# Side-chain swaps in a minibinder against a DUF1330 protein

The target was a DUF1330 domain-containing protein from Sphingomonadales.

Target sequence: MAHDQQRAEVDRNYDAFTRSLGGILAAHRDQFALMRSGGIVAYFDKPGDAYREGVSRYPDMIFSIQEVTDEPIDLGFWSHVAHD

Starting binder: SRVYTLEEAVRAIRRALPDLDPDFLRYILAQLSPEEIARIVEGYERGPEAGFREIARILVSPQNLEFFARQLRRASPEEFRRFVAAYREEARRR

Predicted complex (target, then binder):
């Protein structure tokens, strides 16, 4: 149904985005990529703007948004030692 | 447990996290089940730590977890620290 299609779209787009990241990082770092069907369709400075465009372009809601960054998010050094 | 509309859930979460972009929240919440949304909203009604704990339990996808964490850090470093504390506490319970 729509949720299954949404999850498949997110996964497909993530795979494609990961392969593309090295080629787009210099030009689009800290932007947000709106993605559809494995392709990047536009870049935005704010994630909310990407969402609004996604809803406007794709009434079926089958799209995803990827932050253009290679920085890991530090959830704390304790994530490596969560069981102490 | 209630069924929340997307707008009700966004408003409830933004009462605790007023600096988060409401359209960003819509993007995250639209990917969740009604039950998951209710757990997050009702968590925030108990307090910010409970709300963050539900988010930590529900956002298991690394991409959405990291996306949420980065947006939270950008919007409010203080709330980001609360989220990291709640995330760490949830991880210790396993």

All structures were computed, and every binding outcome was inferred from them rather than measured.

## Helix 2 and the loop before it

The first mutant was Y27->M, in binder helix 2, where the tyrosine lay against target Y51, S64 and I65 and hydrogen-bonded to the I65 backbone. The result was a large predicted loss. Methionine reached target P47 and I65 but gave up Y51, S64 and the hydrogen bond, suggesting that a flexible chain could not replace the ring and its hydroxyl.

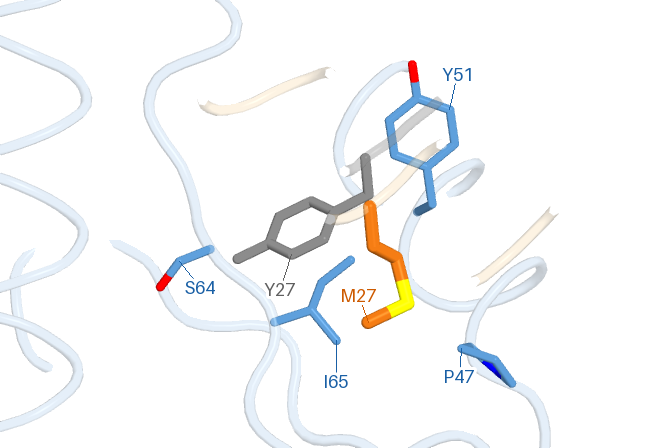
Y27->M, with the old side chain in gray, the new one in orange, and target P47, Y51, S64 and I65 in blue. The close-ups each come from a single predicted structure, whose polar contacts are dashed; only those that persist from model to model count as bonds in the text.

D21->G changed a binder loop residue that only grazed target G48. It brought a large predicted loss, and the complex could no longer be modelled with confidence. So faint a contact did not explain this; perhaps aspartate stabilized the start of helix 2 and glycine loosened it.

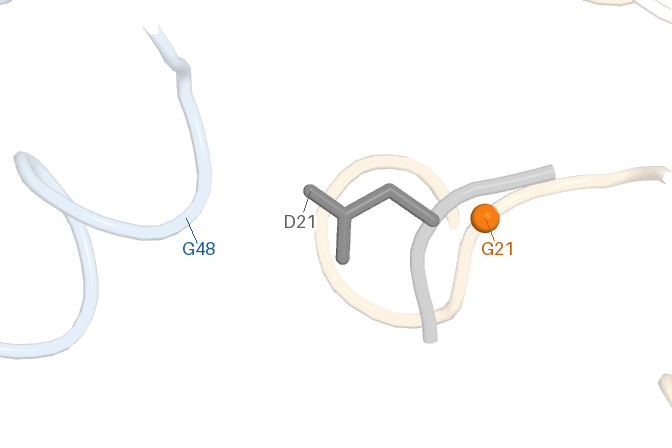
D21->G beside target G48.

## The helices facing target Y51, I65 and I73 to W78

In binder helix 5, E66->V replaced a glutamate resting on target I73. Predicted binding was essentially unchanged, so the starting sequence remained the working design. Valine also touched I73, while binder R73 took over from R70 against that residue. The contact apparently needed no negative charge.

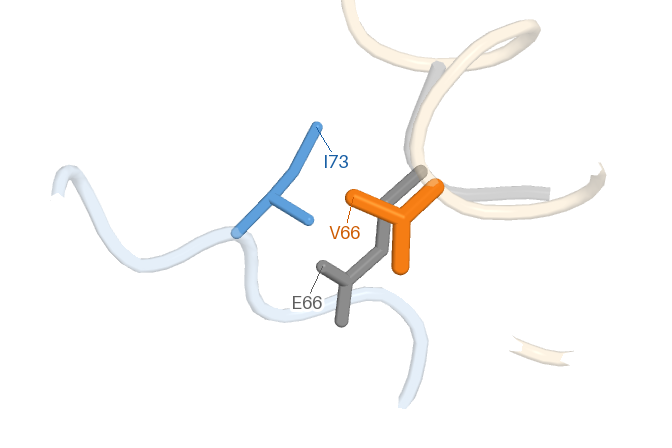
E66->V next to target I73.

Y87->F removed the hydroxyl from a helix 6 ring that contacted target L75 and W78. There was no clear predicted gain or loss. Phenylalanine kept both partners, so the ring probably did the work.

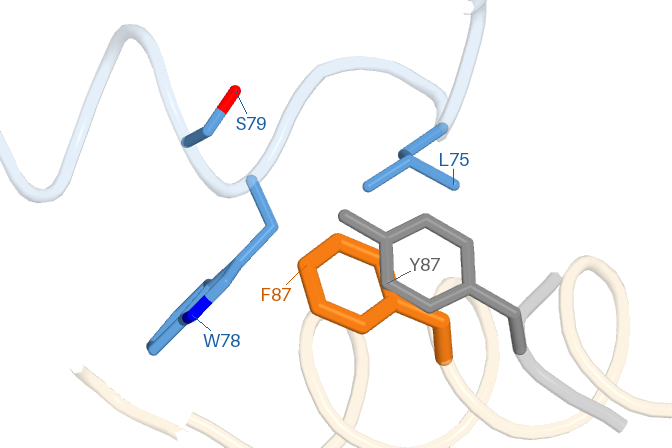
Y87->F with target L75, W78 and S79.

Back in helix 2, R26->Y exchanged an arginine that leaned on target Y51. This mutant showed a predicted loss. Tyrosine still met Y51, leaving no obvious explanation in the contacts, though arginine's charge or flexibility may have suited the site better.

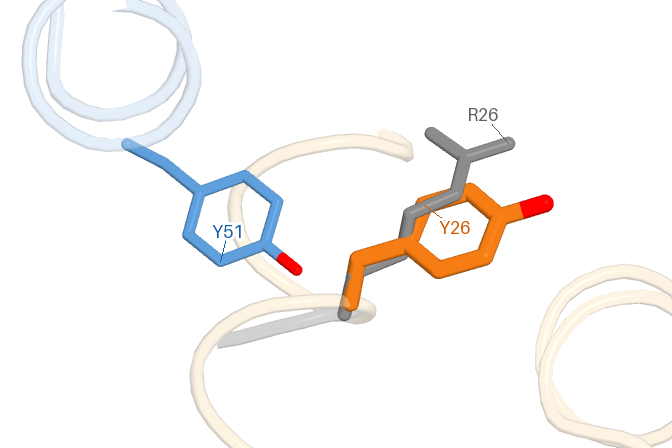
R26->Y alongside target Y51.

F67->V shrank a helix 5 side chain nestled among target F32, P47 and I65. A large predicted loss followed. Valine merely brushed target E67 and was probably too short to fill the hydrophobic patch that the ring had covered.

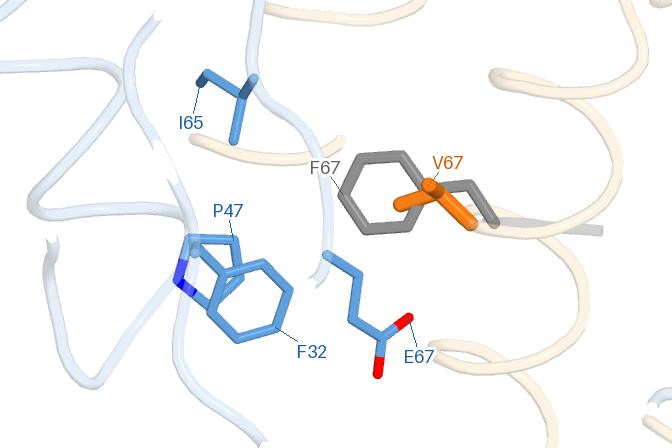
F67->V among target F32, P47, I65 and E67.

## Helix 2 near target P47, Y51 and M61

Y27->N returned to the binder tyrosine that touched target Y51 and S64 and both packed and hydrogen-bonded with I65. The predicted loss was large. Asparagine retained Y51 and I65 but lost S64 and the hydrogen bond. New contacts from binder Q31 to target R7 and V10, and from binder S33 to target H3, did not compensate. Together with methionine, this suggested a need for tyrosine's full shape and reach.

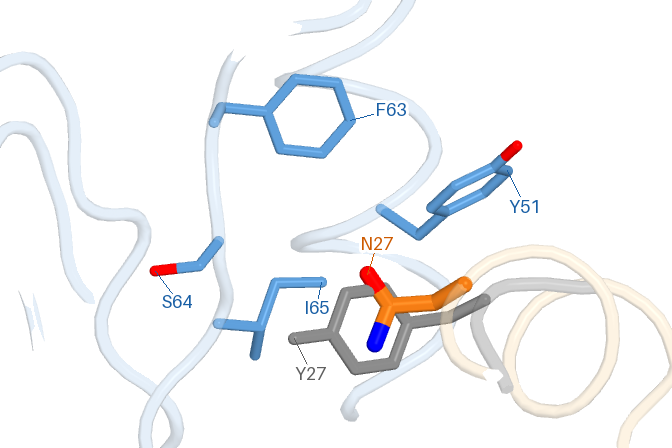
Y27->N with target Y51, F63, S64 and I65.

F24->Y added a hydroxyl to a helix 2 residue with no consistent target contact. It came out as a predicted loss. Tyrosine found no stable partner either, and binder F67 left target P47, although binder Q71 gained a hydrogen bond to target E67. Extra bulk may have disturbed the neighboring packing.

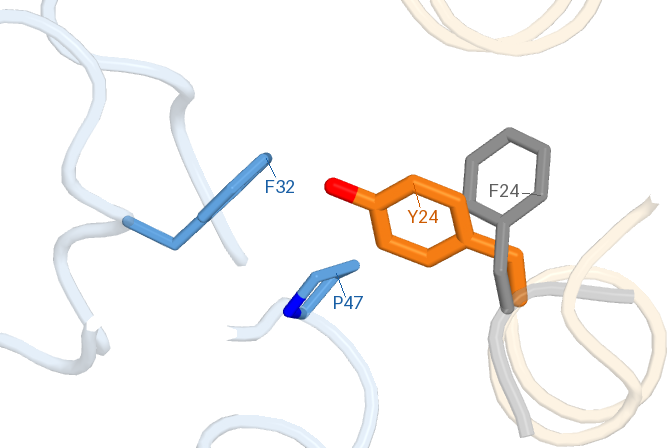
F24->Y near target F32 and P47.

F24->V put a small, branched side chain in place of that same unengaged phenylalanine. It gave a predicted gain and became the working design. Valine settled against target P47, and binder F80 picked up target L75, while binder F67 lost target I65. Given the tyrosine result, a smaller residue plausibly let the surfaces fit together better.

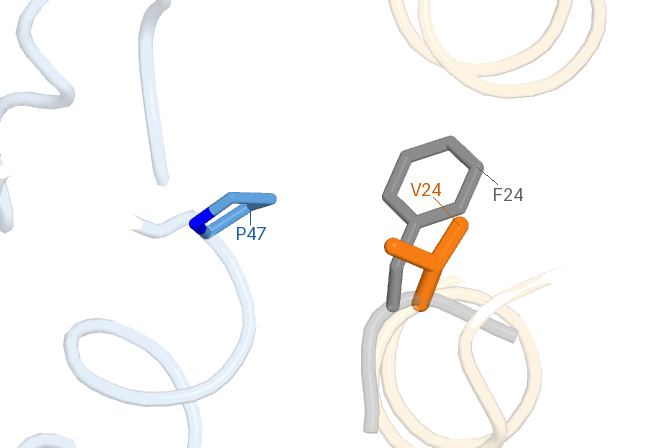
F24->V beside target P47.

Farther along helix 2, A30->I enlarged an alanine that only skimmed target H3, Q6 and M61. A predicted gain resulted, and the swap joined V24 in the working design. Isoleucine packed against Q6 and M61, probably filling space that alanine left empty. Elsewhere, binder Q63 gained a hydrogen bond to target D11, and binder L32 lost its backbone bond to target H3.

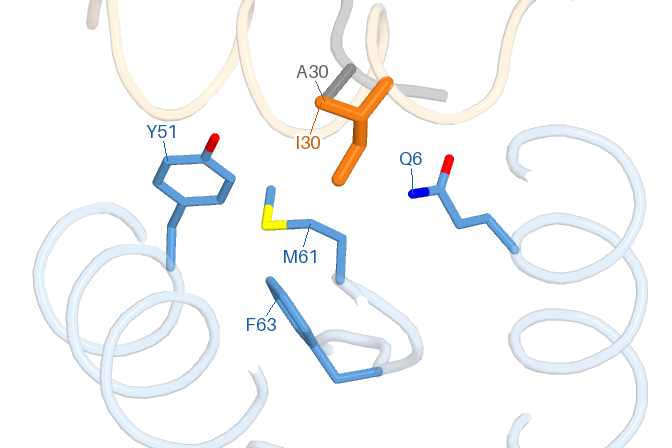
A30->I with target Q6, Y51, M61 and F63.

## Helix 6 and the target's C-terminal stretch

R88->Y altered a helix 6 arginine at the fringe of target L75, G76 and F77. The prediction stayed about level, and the swap was not kept. Tyrosine hydrogen-bonded to the L75 backbone and lay against F77, while binder Y27 lost a contact with target F63. These changes may have offset each other.

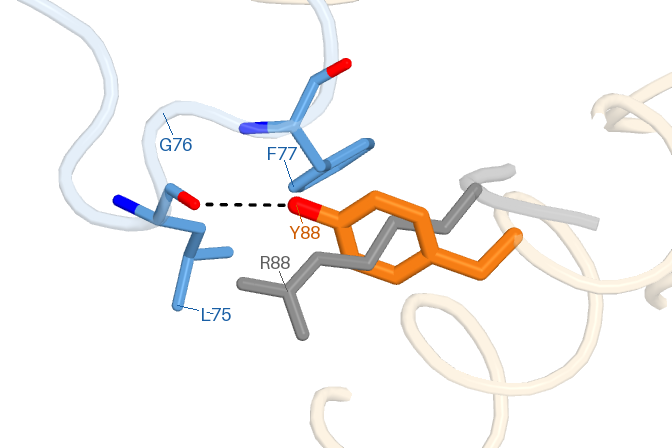
R88->Y by target L75, G76 and F77.

V84->Q introduced a polar group where a helix 6 valine had rested on target L75. Modelled binding hardly moved, so valine stayed. Glutamine hydrogen-bonded to the target D74 backbone, and binder F83 made contact with L75, possibly covering for the missing valine.

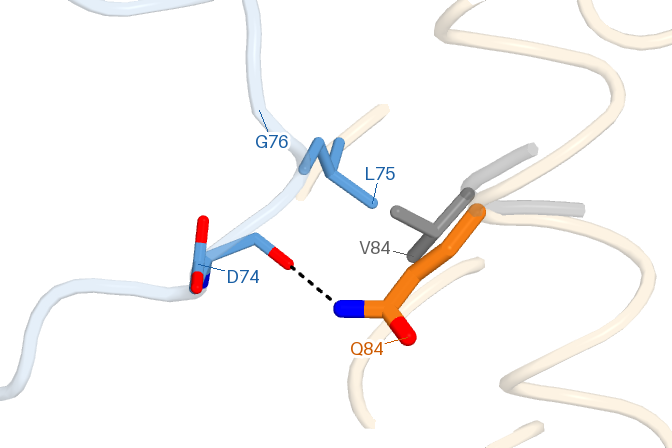
V84->Q with target D74, L75 and G76.

## Around the target's N-terminal helix

Q31->L replaced a helix 2 glutamine whose backbone hydrogen-bonded to target R7. The swap was neutral in the prediction and was left out. That bond survived, as a main-chain interaction can, and leucine added packing against target V10. Binder I30 lost target Q6, and the exchange apparently offered little net benefit.

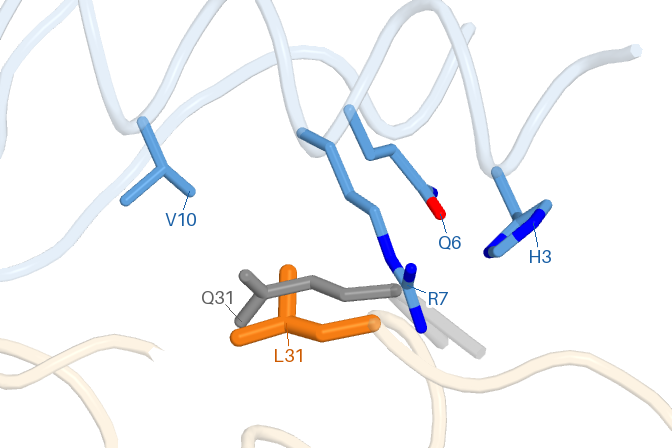
Q31->L facing target H3, Q6, R7 and V10.

Near the start of helix 5, N64->P changed an asparagine in only glancing contact with target V10. This produced a predicted gain and was carried forward with V24 and I30. Proline itself still scarcely met V10, but binder P62 now touched target Y14. Binder Q63 traded its hydrogen bond to target D11 for bonds to Q66 and the I65 backbone, while binder Y27 lost target F63. Proline often suits a helix's first turn, and its rigidity may have positioned its neighbors.

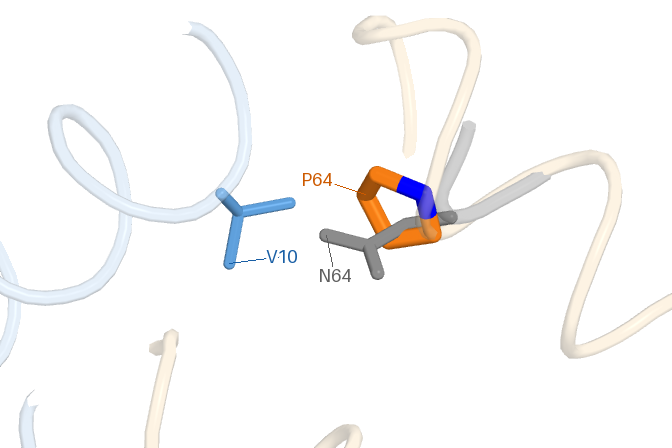
N64->P near target V10.

I30->R placed a long, charged side chain where the binder's isoleucine contacted target Q6 and M61. Neither a predicted gain nor a loss emerged, and isoleucine was retained. Arginine held on to M61 while binder Q31 took up Q6. Reaching M61, which alanine had hardly done, seemed more important than being wholly nonpolar.

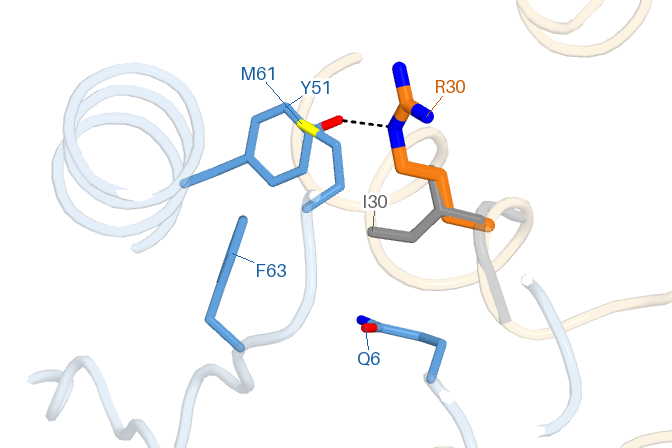
I30->R with target Q6, Y51, M61 and F63.

Q31->R revisited the binder glutamine, which by now touched target V10 as well as bonding to R7 through its backbone. The outcome was a predicted loss. Arginine kept V10 and hydrogen-bonded to the target F63 backbone, and binder Y27 regained F63. However, the R7 bond disappeared, as did the contacts of binder I30 with target Q6 and binder S33 with target H3. Since uncharged leucine had been tolerated, repulsion from target R7 was a plausible cause.

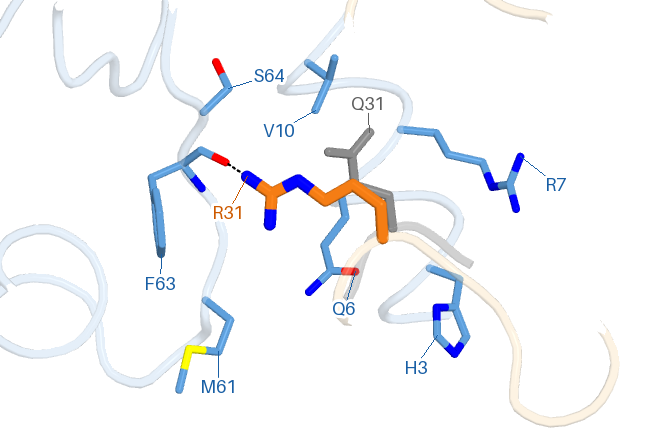
Q31->R amid target H3, Q6, R7, V10 and F63.

S33->L changed a binder loop serine lying against target H3. Predicted binding remained about the same, and the swap was not adopted. Leucine still touched H3. Binder E66 gained packing with target Y14, while binder I30 and Q31 lost target Q6 and V10, respectively. The larger side chain seemed to add little here.

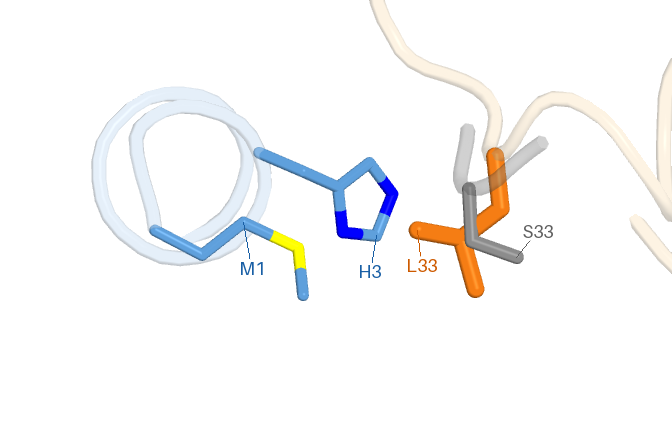
S33->L beside target M1 and H3.

## The whole interface

The best design overall was F24->V + A30->I + N64->P, a large predicted gain over the start, with a confidently modelled interface.

Final binder: SRVYTLEEAVRAIRRALPDLDPDVLRYILIQLSPEEIARIVEGYERGPEAGFREIARILVSPQPLEFFARQLRRASPEEFRRFVAAYREEARRR

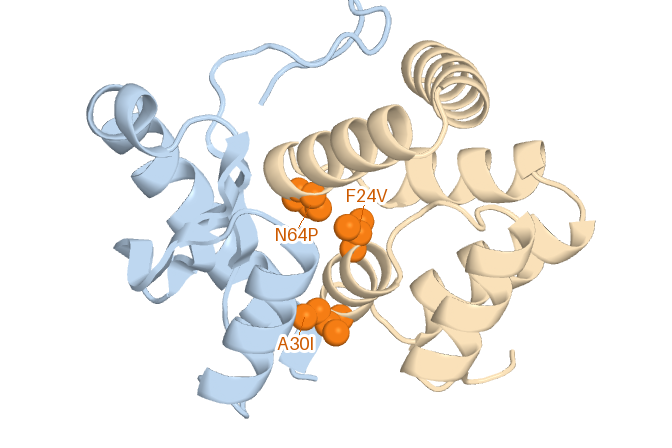
The final complex, with the target in pale blue, the binder in pale orange, and side chains that differ from the start as orange spheres.

The predictions favored a binder anchored by aromatic residues: tyrosine at 27, packed against target Y51 and bonded to the I65 backbone, and phenylalanine at 67, covering target F32, P47 and I65. Around these, they preferred a small hydrophobic residue at binder position 24, a side chain at 30 long enough to reach target M61, and proline at 64. Binder D21 and R26 each fared better than the one alternative tried.

The changes to avoid, by the same predictions, were removing either anchor ring or placing glycine at binder position 21, tyrosine at 24 or 26, or arginine at 31 near target R7. Binder positions 33, 66, 84, 87 and 88 tolerated the swaps tested, but extra hydrogen bonds to the target's C-terminal stretch brought no predicted gain.